Designing a nanobody against a HypC-family chaperone

Our starting design is a nanobody that rests all three CDR loops and part of its framework against a bacterial hydrogenase formation chaperone of the HypC/HybG/HupF family. Every structure and outcome here is a computer prediction, not a measurement.

The target: MCLGIPGKIIEINQTIGVKMAKIDFGGVIREACIEAIPEAKIGDYTIIHAGFALNILSEKEALETLSLLQDISDFNNDLEPDEQEF

The starting nanobody: QVQLQESGGGLVQAGGSLTLSCAVSGLTLSTSFVGWFRQAPGKEREFVAAIDWDGSYTYYTDSVKGRFTISRDNAKNTVFLQMNSLKPEDTAVYYCAAMEEVYDPDRGESTFSFYWGQGTQVTVSS

Numbering runs sequentially along each chain, without an antibody scheme. The nanobody's CDR1 and CDR2 face the target's strand residue His49 and loop residues Phe52 and Leu54. CDR3 covers a second target patch that includes Val18, Met20, Glu31 and Cys33, while framework aromatics lie against the target's Val18, Glu35, Ala36 and Phe52. We compare each design with the parent sequence, meaning the best one so far.

The first design changes tyrosine 59 to phenylalanine in CDR2 and phenylalanine 114 to methionine in CDR3. Tyr59 touches the target's His49 and Leu54, and Phe114 its Val18 and Cys33. The pair is predicted to bind more tightly, and both substitutions are carried forward. Phe59 adds target Phe52, Met114 trades target Cys33 for Ile16, and framework Arg45 loses its salt bridge to target Glu35. Better nonpolar packing may outweigh that loss, though we cannot credit either substitution alone.

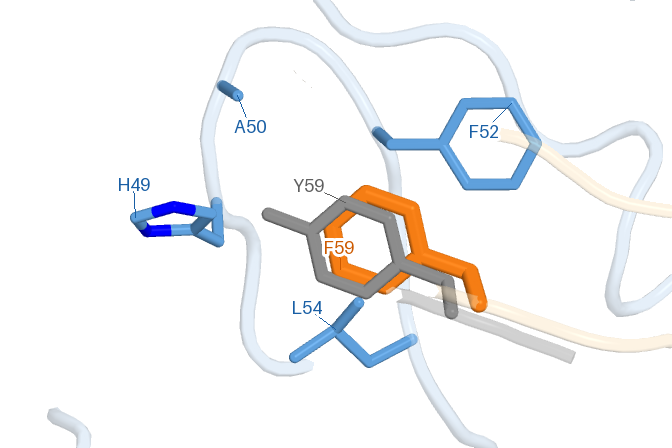
Tyrosine 59 to phenylalanine, with the old side chain gray, the new one orange, and target His49, Ala50, Phe52 and Leu54 blue. Each close-up shows one of several predicted models, with close polar atoms joined by dashes; the description keeps to bonds found in a majority of the models.

Next is phenylalanine 33 to proline, in CDR1, where the ring lies against target Phe52. This ranks far worse, and the parent sequence stays. No reliable pose emerges, so we can only infer that losing the ring, or constraining the loop's backbone, undermines the fit.

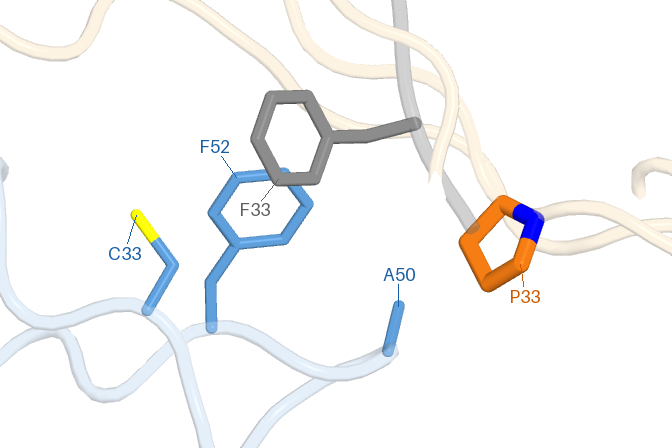
Phenylalanine 33 to proline, with target Cys33, Ala50 and Phe52.

Phenylalanine 33 to leucine replaces the same ring beside target Phe52. The predicted effect is negative, so Phe33 remains. Leucine reaches target Ala50 and Phe52, but binder Phe37 loses target Val18, and binder Phe59 loses target Phe52. Being nonpolar seems insufficient here; the flat ring may help seat the surrounding interface.

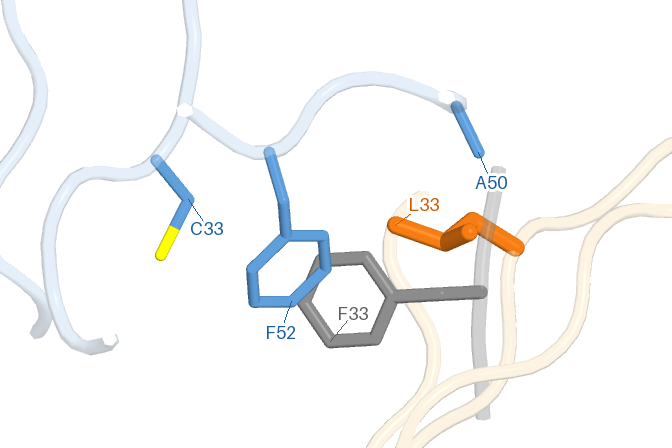
Phenylalanine 33 to leucine, with target Cys33, Ala50 and Phe52.

In CDR3, we now pair methionine 99 to isoleucine with phenylalanine 112 to tryptophan. Met99 touches target Met20, Cys33 and Gly51, and Phe112 touches target Met20 and Glu31. The design is predicted to bind much more weakly and is dropped. Ile99 keeps only target Cys33, while Trp112 meets target Glu31 and Gly51. Neither now covers the target's Met20, a plausible cost of reshaping both side chains at once.

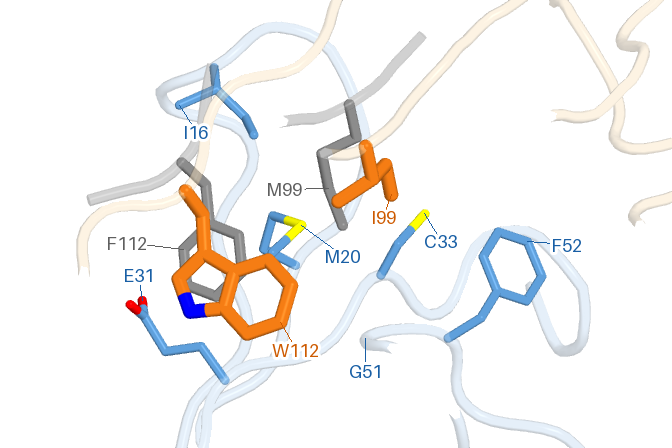
Methionine 99 to isoleucine and phenylalanine 112 to tryptophan, with target Met20, Glu31, Cys33 and Gly51.

Back in CDR2, aspartate 52 to threonine replaces a side chain that hydrogen bonds to target His49. This is expected to help, and Thr52 enters the parent sequence. It rests against the histidine, binder Asp54 takes over the hydrogen bond, and binder Phe59 gains target Ala36. Burying a charge is costly, so a neutral residue may suit this spot while a neighbour supplies the polar partner.

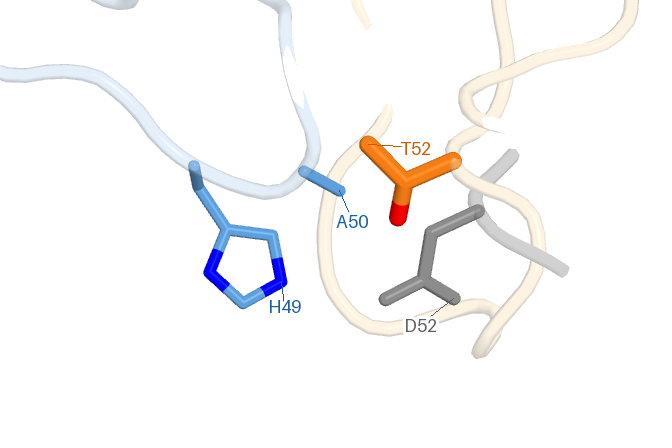
Aspartate 52 to threonine, with target His49 and Ala50.

Threonine 52 to leucine then alters that new contact with target His49. The design ranks better and becomes the parent sequence. Leu52 lies against target Phe52 instead, binder Ser56 gains a hydrogen bond to target His49, and framework Phe47 lets go of target Phe52. A medium-sized, branched hydrocarbon probably fits well against the target's ring, leaving the histidine to polar neighbours.

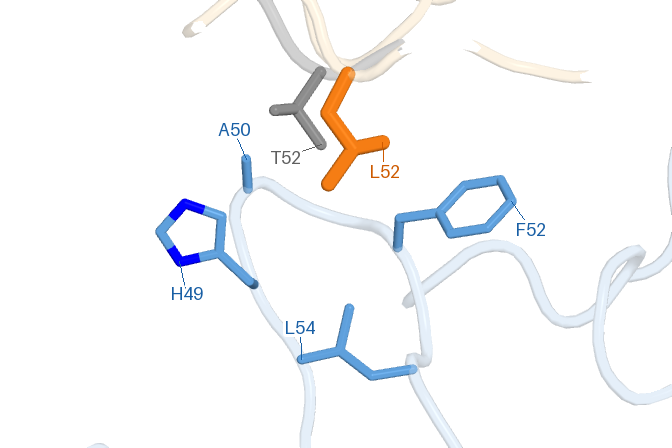
Threonine 52 to leucine, with target His49, Ala50, Phe52 and Leu54.

Serine 56 to glycine changes the CDR2 residue that now hydrogen bonds to target His49. It is predicted to be tolerated, with no real gain, so serine stays. Glycine makes no lasting contact, and binder Tyr57 loses target His49 and Leu54. Binder Leu52 and the backbone of Asp54 pick up the histidine, which may compensate.

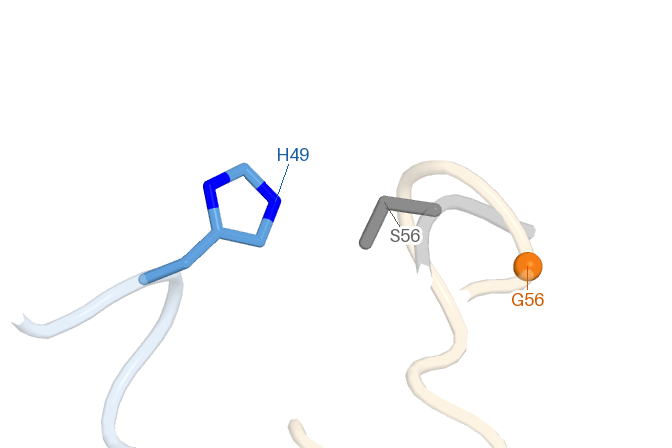
Serine 56 to glycine, with target His49.

What about serine 56 to leucine, a larger group in place of that same hydrogen bond? The ranking is essentially unchanged, and so is the parent sequence. Binder Leu56 and Leu52 both lean on target His49. Since glycine and leucine serve about equally, the serine's hydrogen bond appears dispensable.

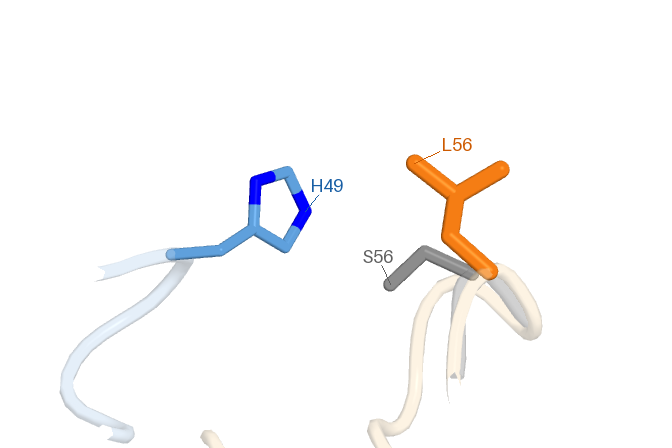
Serine 56 to leucine, with target His49.

Now consider tyrosine 57 to arginine in CDR2, with phenylalanine 112 to leucine in CDR3. Tyr57 covers target His49 and Leu54, and Phe112 covers target Met20 and Glu31. The predicted effect is strongly negative, and neither is kept. The nanobody shifts, with Arg57 only grazing target Leu54. Leu112 retains the old partners and adds target Ala32, Cys33 and Gly51, and binder Glu101 forms a salt bridge with target Arg30. However, binder Leu52 leaves target Phe52, and binder Ser32 loses its hydrogen bond to the backbone of target Ala50. The gains around CDR3 apparently cannot repay these losses, though either substitution could be responsible.

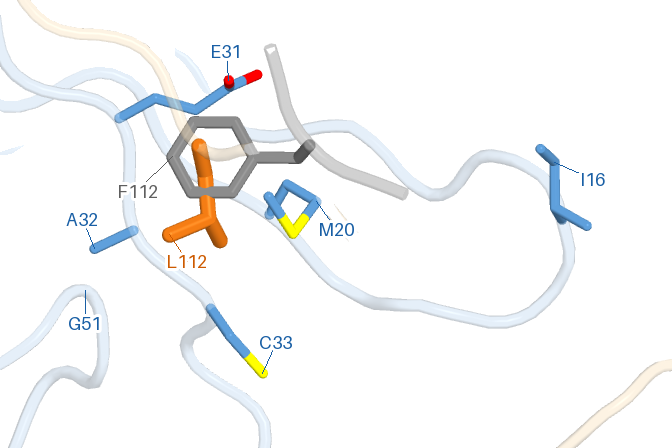
Phenylalanine 112 to leucine, with target Met20, Glu31, Ala32, Cys33 and Gly51.

Phenylalanine 59 to asparagine replaces a CDR2 ring that now spans target Ala36, Phe52 and Leu54. This design is predicted to bind more weakly and is set aside. Asn59 keeps target Ala36 and hydrogen bonds to the backbone of target Leu54, but no longer reaches target Phe52. The polar bond seems a poor exchange for covering a greasy patch.

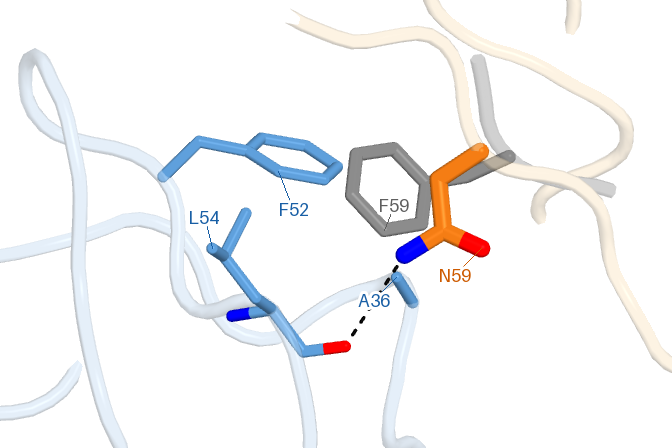
Phenylalanine 59 to asparagine, with target Ala36, Phe52 and Leu54.

Tyrosine 57 to threonine returns us to the ring over target His49 and Leu54. It ranks worse, so tyrosine remains. Thr57 has no persistent contact with the target, and binder Ser56 loses its hydrogen bond to the histidine. Threonine is probably too short to bridge the gap.

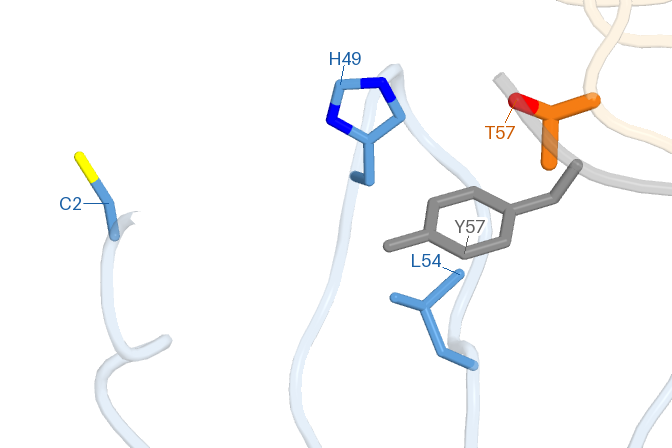
Tyrosine 57 to threonine, with target Cys2, His49 and Leu54.

Leucine 52 to phenylalanine puts a ring where the binder's leucine meets the target's Phe52. It is predicted to be very damaging and is not adopted. The new ring touches target His49, Ala50 and Phe52, yet binder Phe33, Tyr57 and Met99 lose target Cys33, Leu54 and Met20, respectively. Its bulk may act as a wedge, gaining contact locally while loosening the wider interface.

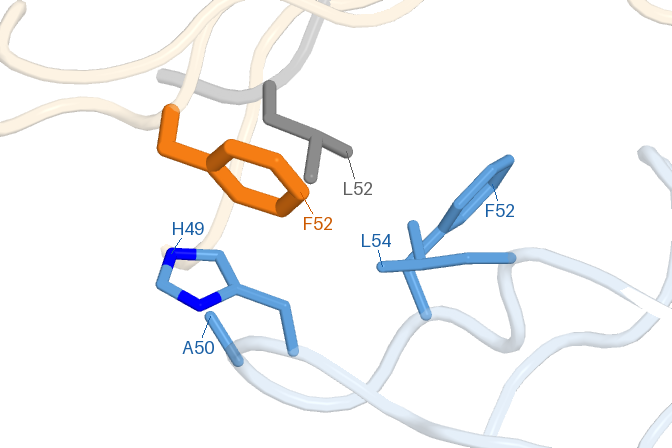
Leucine 52 to phenylalanine, with target His49, Ala50, Phe52 and Leu54.

The next design combines phenylalanine 33 to tyrosine with leucine 52 to glutamate. Both old residues touch target Phe52, and Phe33 now also touches target Cys33. It ranks far worse, and the parent sequence stands. Tyr33 keeps only target Phe52, while Glu52 meets target Ala50 and hydrogen bonds to target His49. Binder Ser32, Asp54 and Ser56 all lose their hydrogen bonds to the target. Added polarity beside the target's ring may be the trouble, but the two effects cannot be separated.

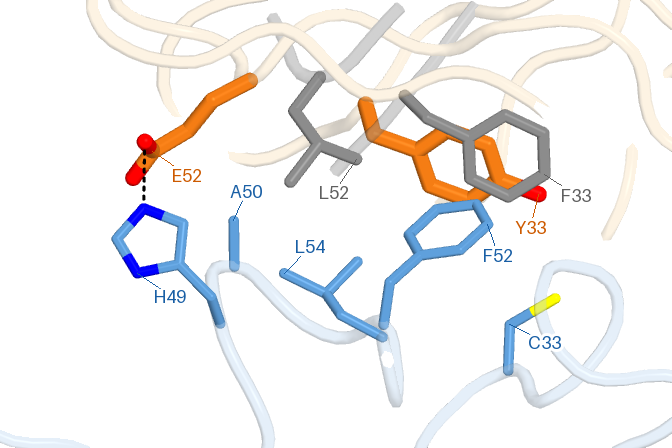
Phenylalanine 33 to tyrosine and leucine 52 to glutamate, with target Cys33, His49, Ala50 and Phe52.

Alanine 50 to tyrosine enlarges a CDR2 residue that sits against target Phe52. This is expected to hurt badly, so alanine stays. Tyr50 reaches target Phe52 and Leu54, but binder Leu52 loses target Phe52, binder Phe33 loses target Cys33, and binder Ser32 loses its hydrogen bond. There is probably too little room for a ring without displacing its neighbours.

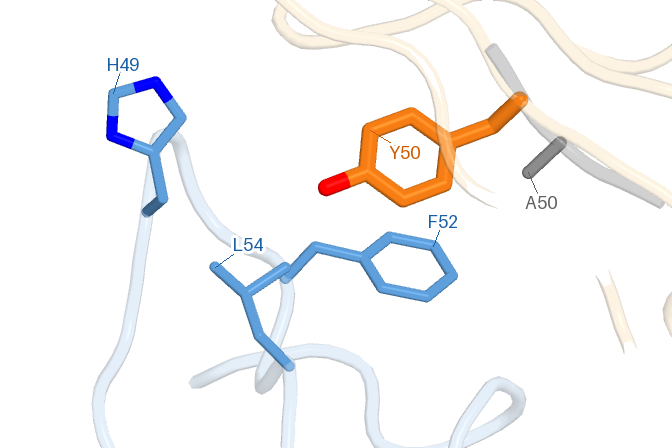
Alanine 50 to tyrosine, with target His49, Phe52 and Leu54.

Another design pairs phenylalanine 33 to tyrosine with serine 56 to threonine. Phe33 lies on target Cys33 and Phe52, and Ser56 hydrogen bonds to target His49. Predicted binding is much weaker, and both are discarded. Tyr33 touches target Ala50 and Phe52 and hydrogen bonds to the backbone of target His49, while Thr56 finds no stable partner. Binder Ala50 and Leu52 lose target Phe52, and binder Asp54 loses its bond to the histidine. The earlier tolerance at position 56 casts suspicion on the tyrosine's hydroxyl, although no design tests it alone.

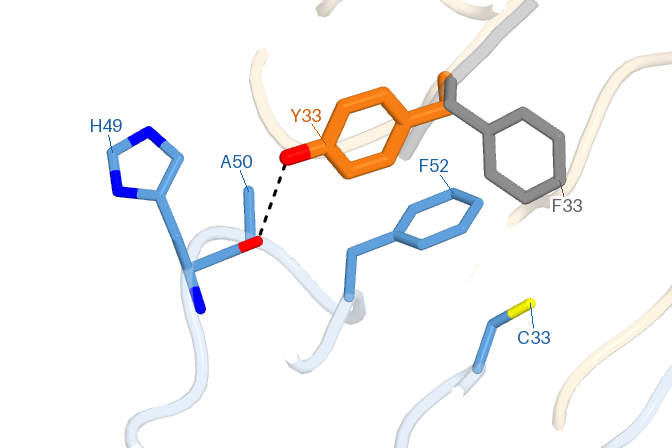
Phenylalanine 33 to tyrosine, with target Cys33, His49, Ala50 and Phe52.

Leucine 52 to methionine swaps the branched side chain on target Phe52 for a longer, flexible one. The design ranks worse, and leucine is retained. Met52 touches target His49, Ala50 and Phe52, and framework Phe47 regains target Phe52. These contacts do not explain the decline; the cost of ordering a flexible chain is one possibility.

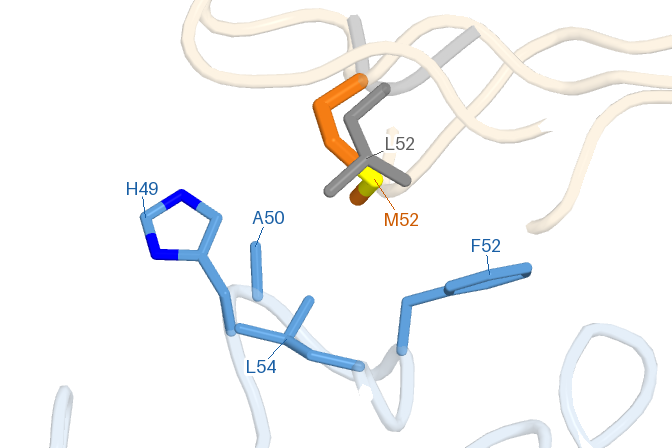
Leucine 52 to methionine, with target His49, Ala50, Phe52 and Leu54.

The best design overall is therefore the sixth, carrying aspartate 52 to leucine, tyrosine 59 to phenylalanine and phenylalanine 114 to methionine. It ranks far better than the start, and its interface is predicted with confidence.

Its sequence: QVQLQESGGGLVQAGGSLTLSCAVSGLTLSTSFVGWFRQAPGKEREFVAAILWDGSYTFYTDSVKGRFTISRDNAKNTVFLQMNSLKPEDTAVYYCAAMEEVYDPDRGESTFSMYWGQGTQVTVSS

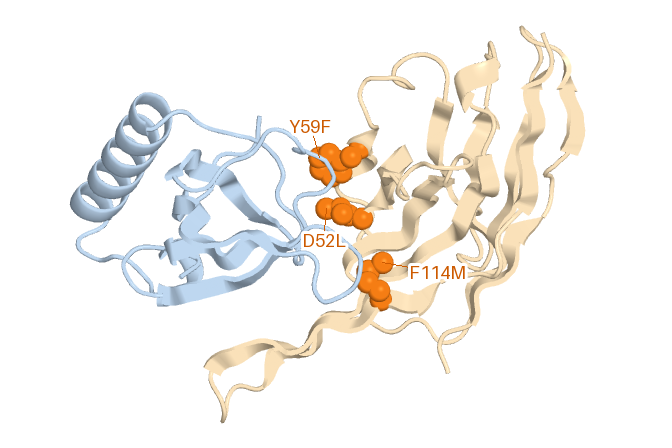
The whole final complex, with the target pale blue, the binder pale orange, and side chains that differ from the start as orange spheres.

So what does this target want? The predictions favor a closely fitted nonpolar surround for its Phe52, with phenylalanine at binder positions 33 and 59, a small residue at 50, and leucine at 52. They favor the reach of Tyr57 toward target His49 and Leu54, with binder Asp54 hydrogen bonding to the histidine and some freedom at position 56. On the other patch, binder Met99 and Phe112 cover target Met20, and binder Met114 joins framework Phe37 and Trp116 around target Val18, though none of these is varied alone. The predictions argue against proline at binder position 33, large rings at 50 or 52, and charged or polar replacements beside the target's Phe52. Above all, they disfavor extra local contacts that come at the expense of the surrounding fit.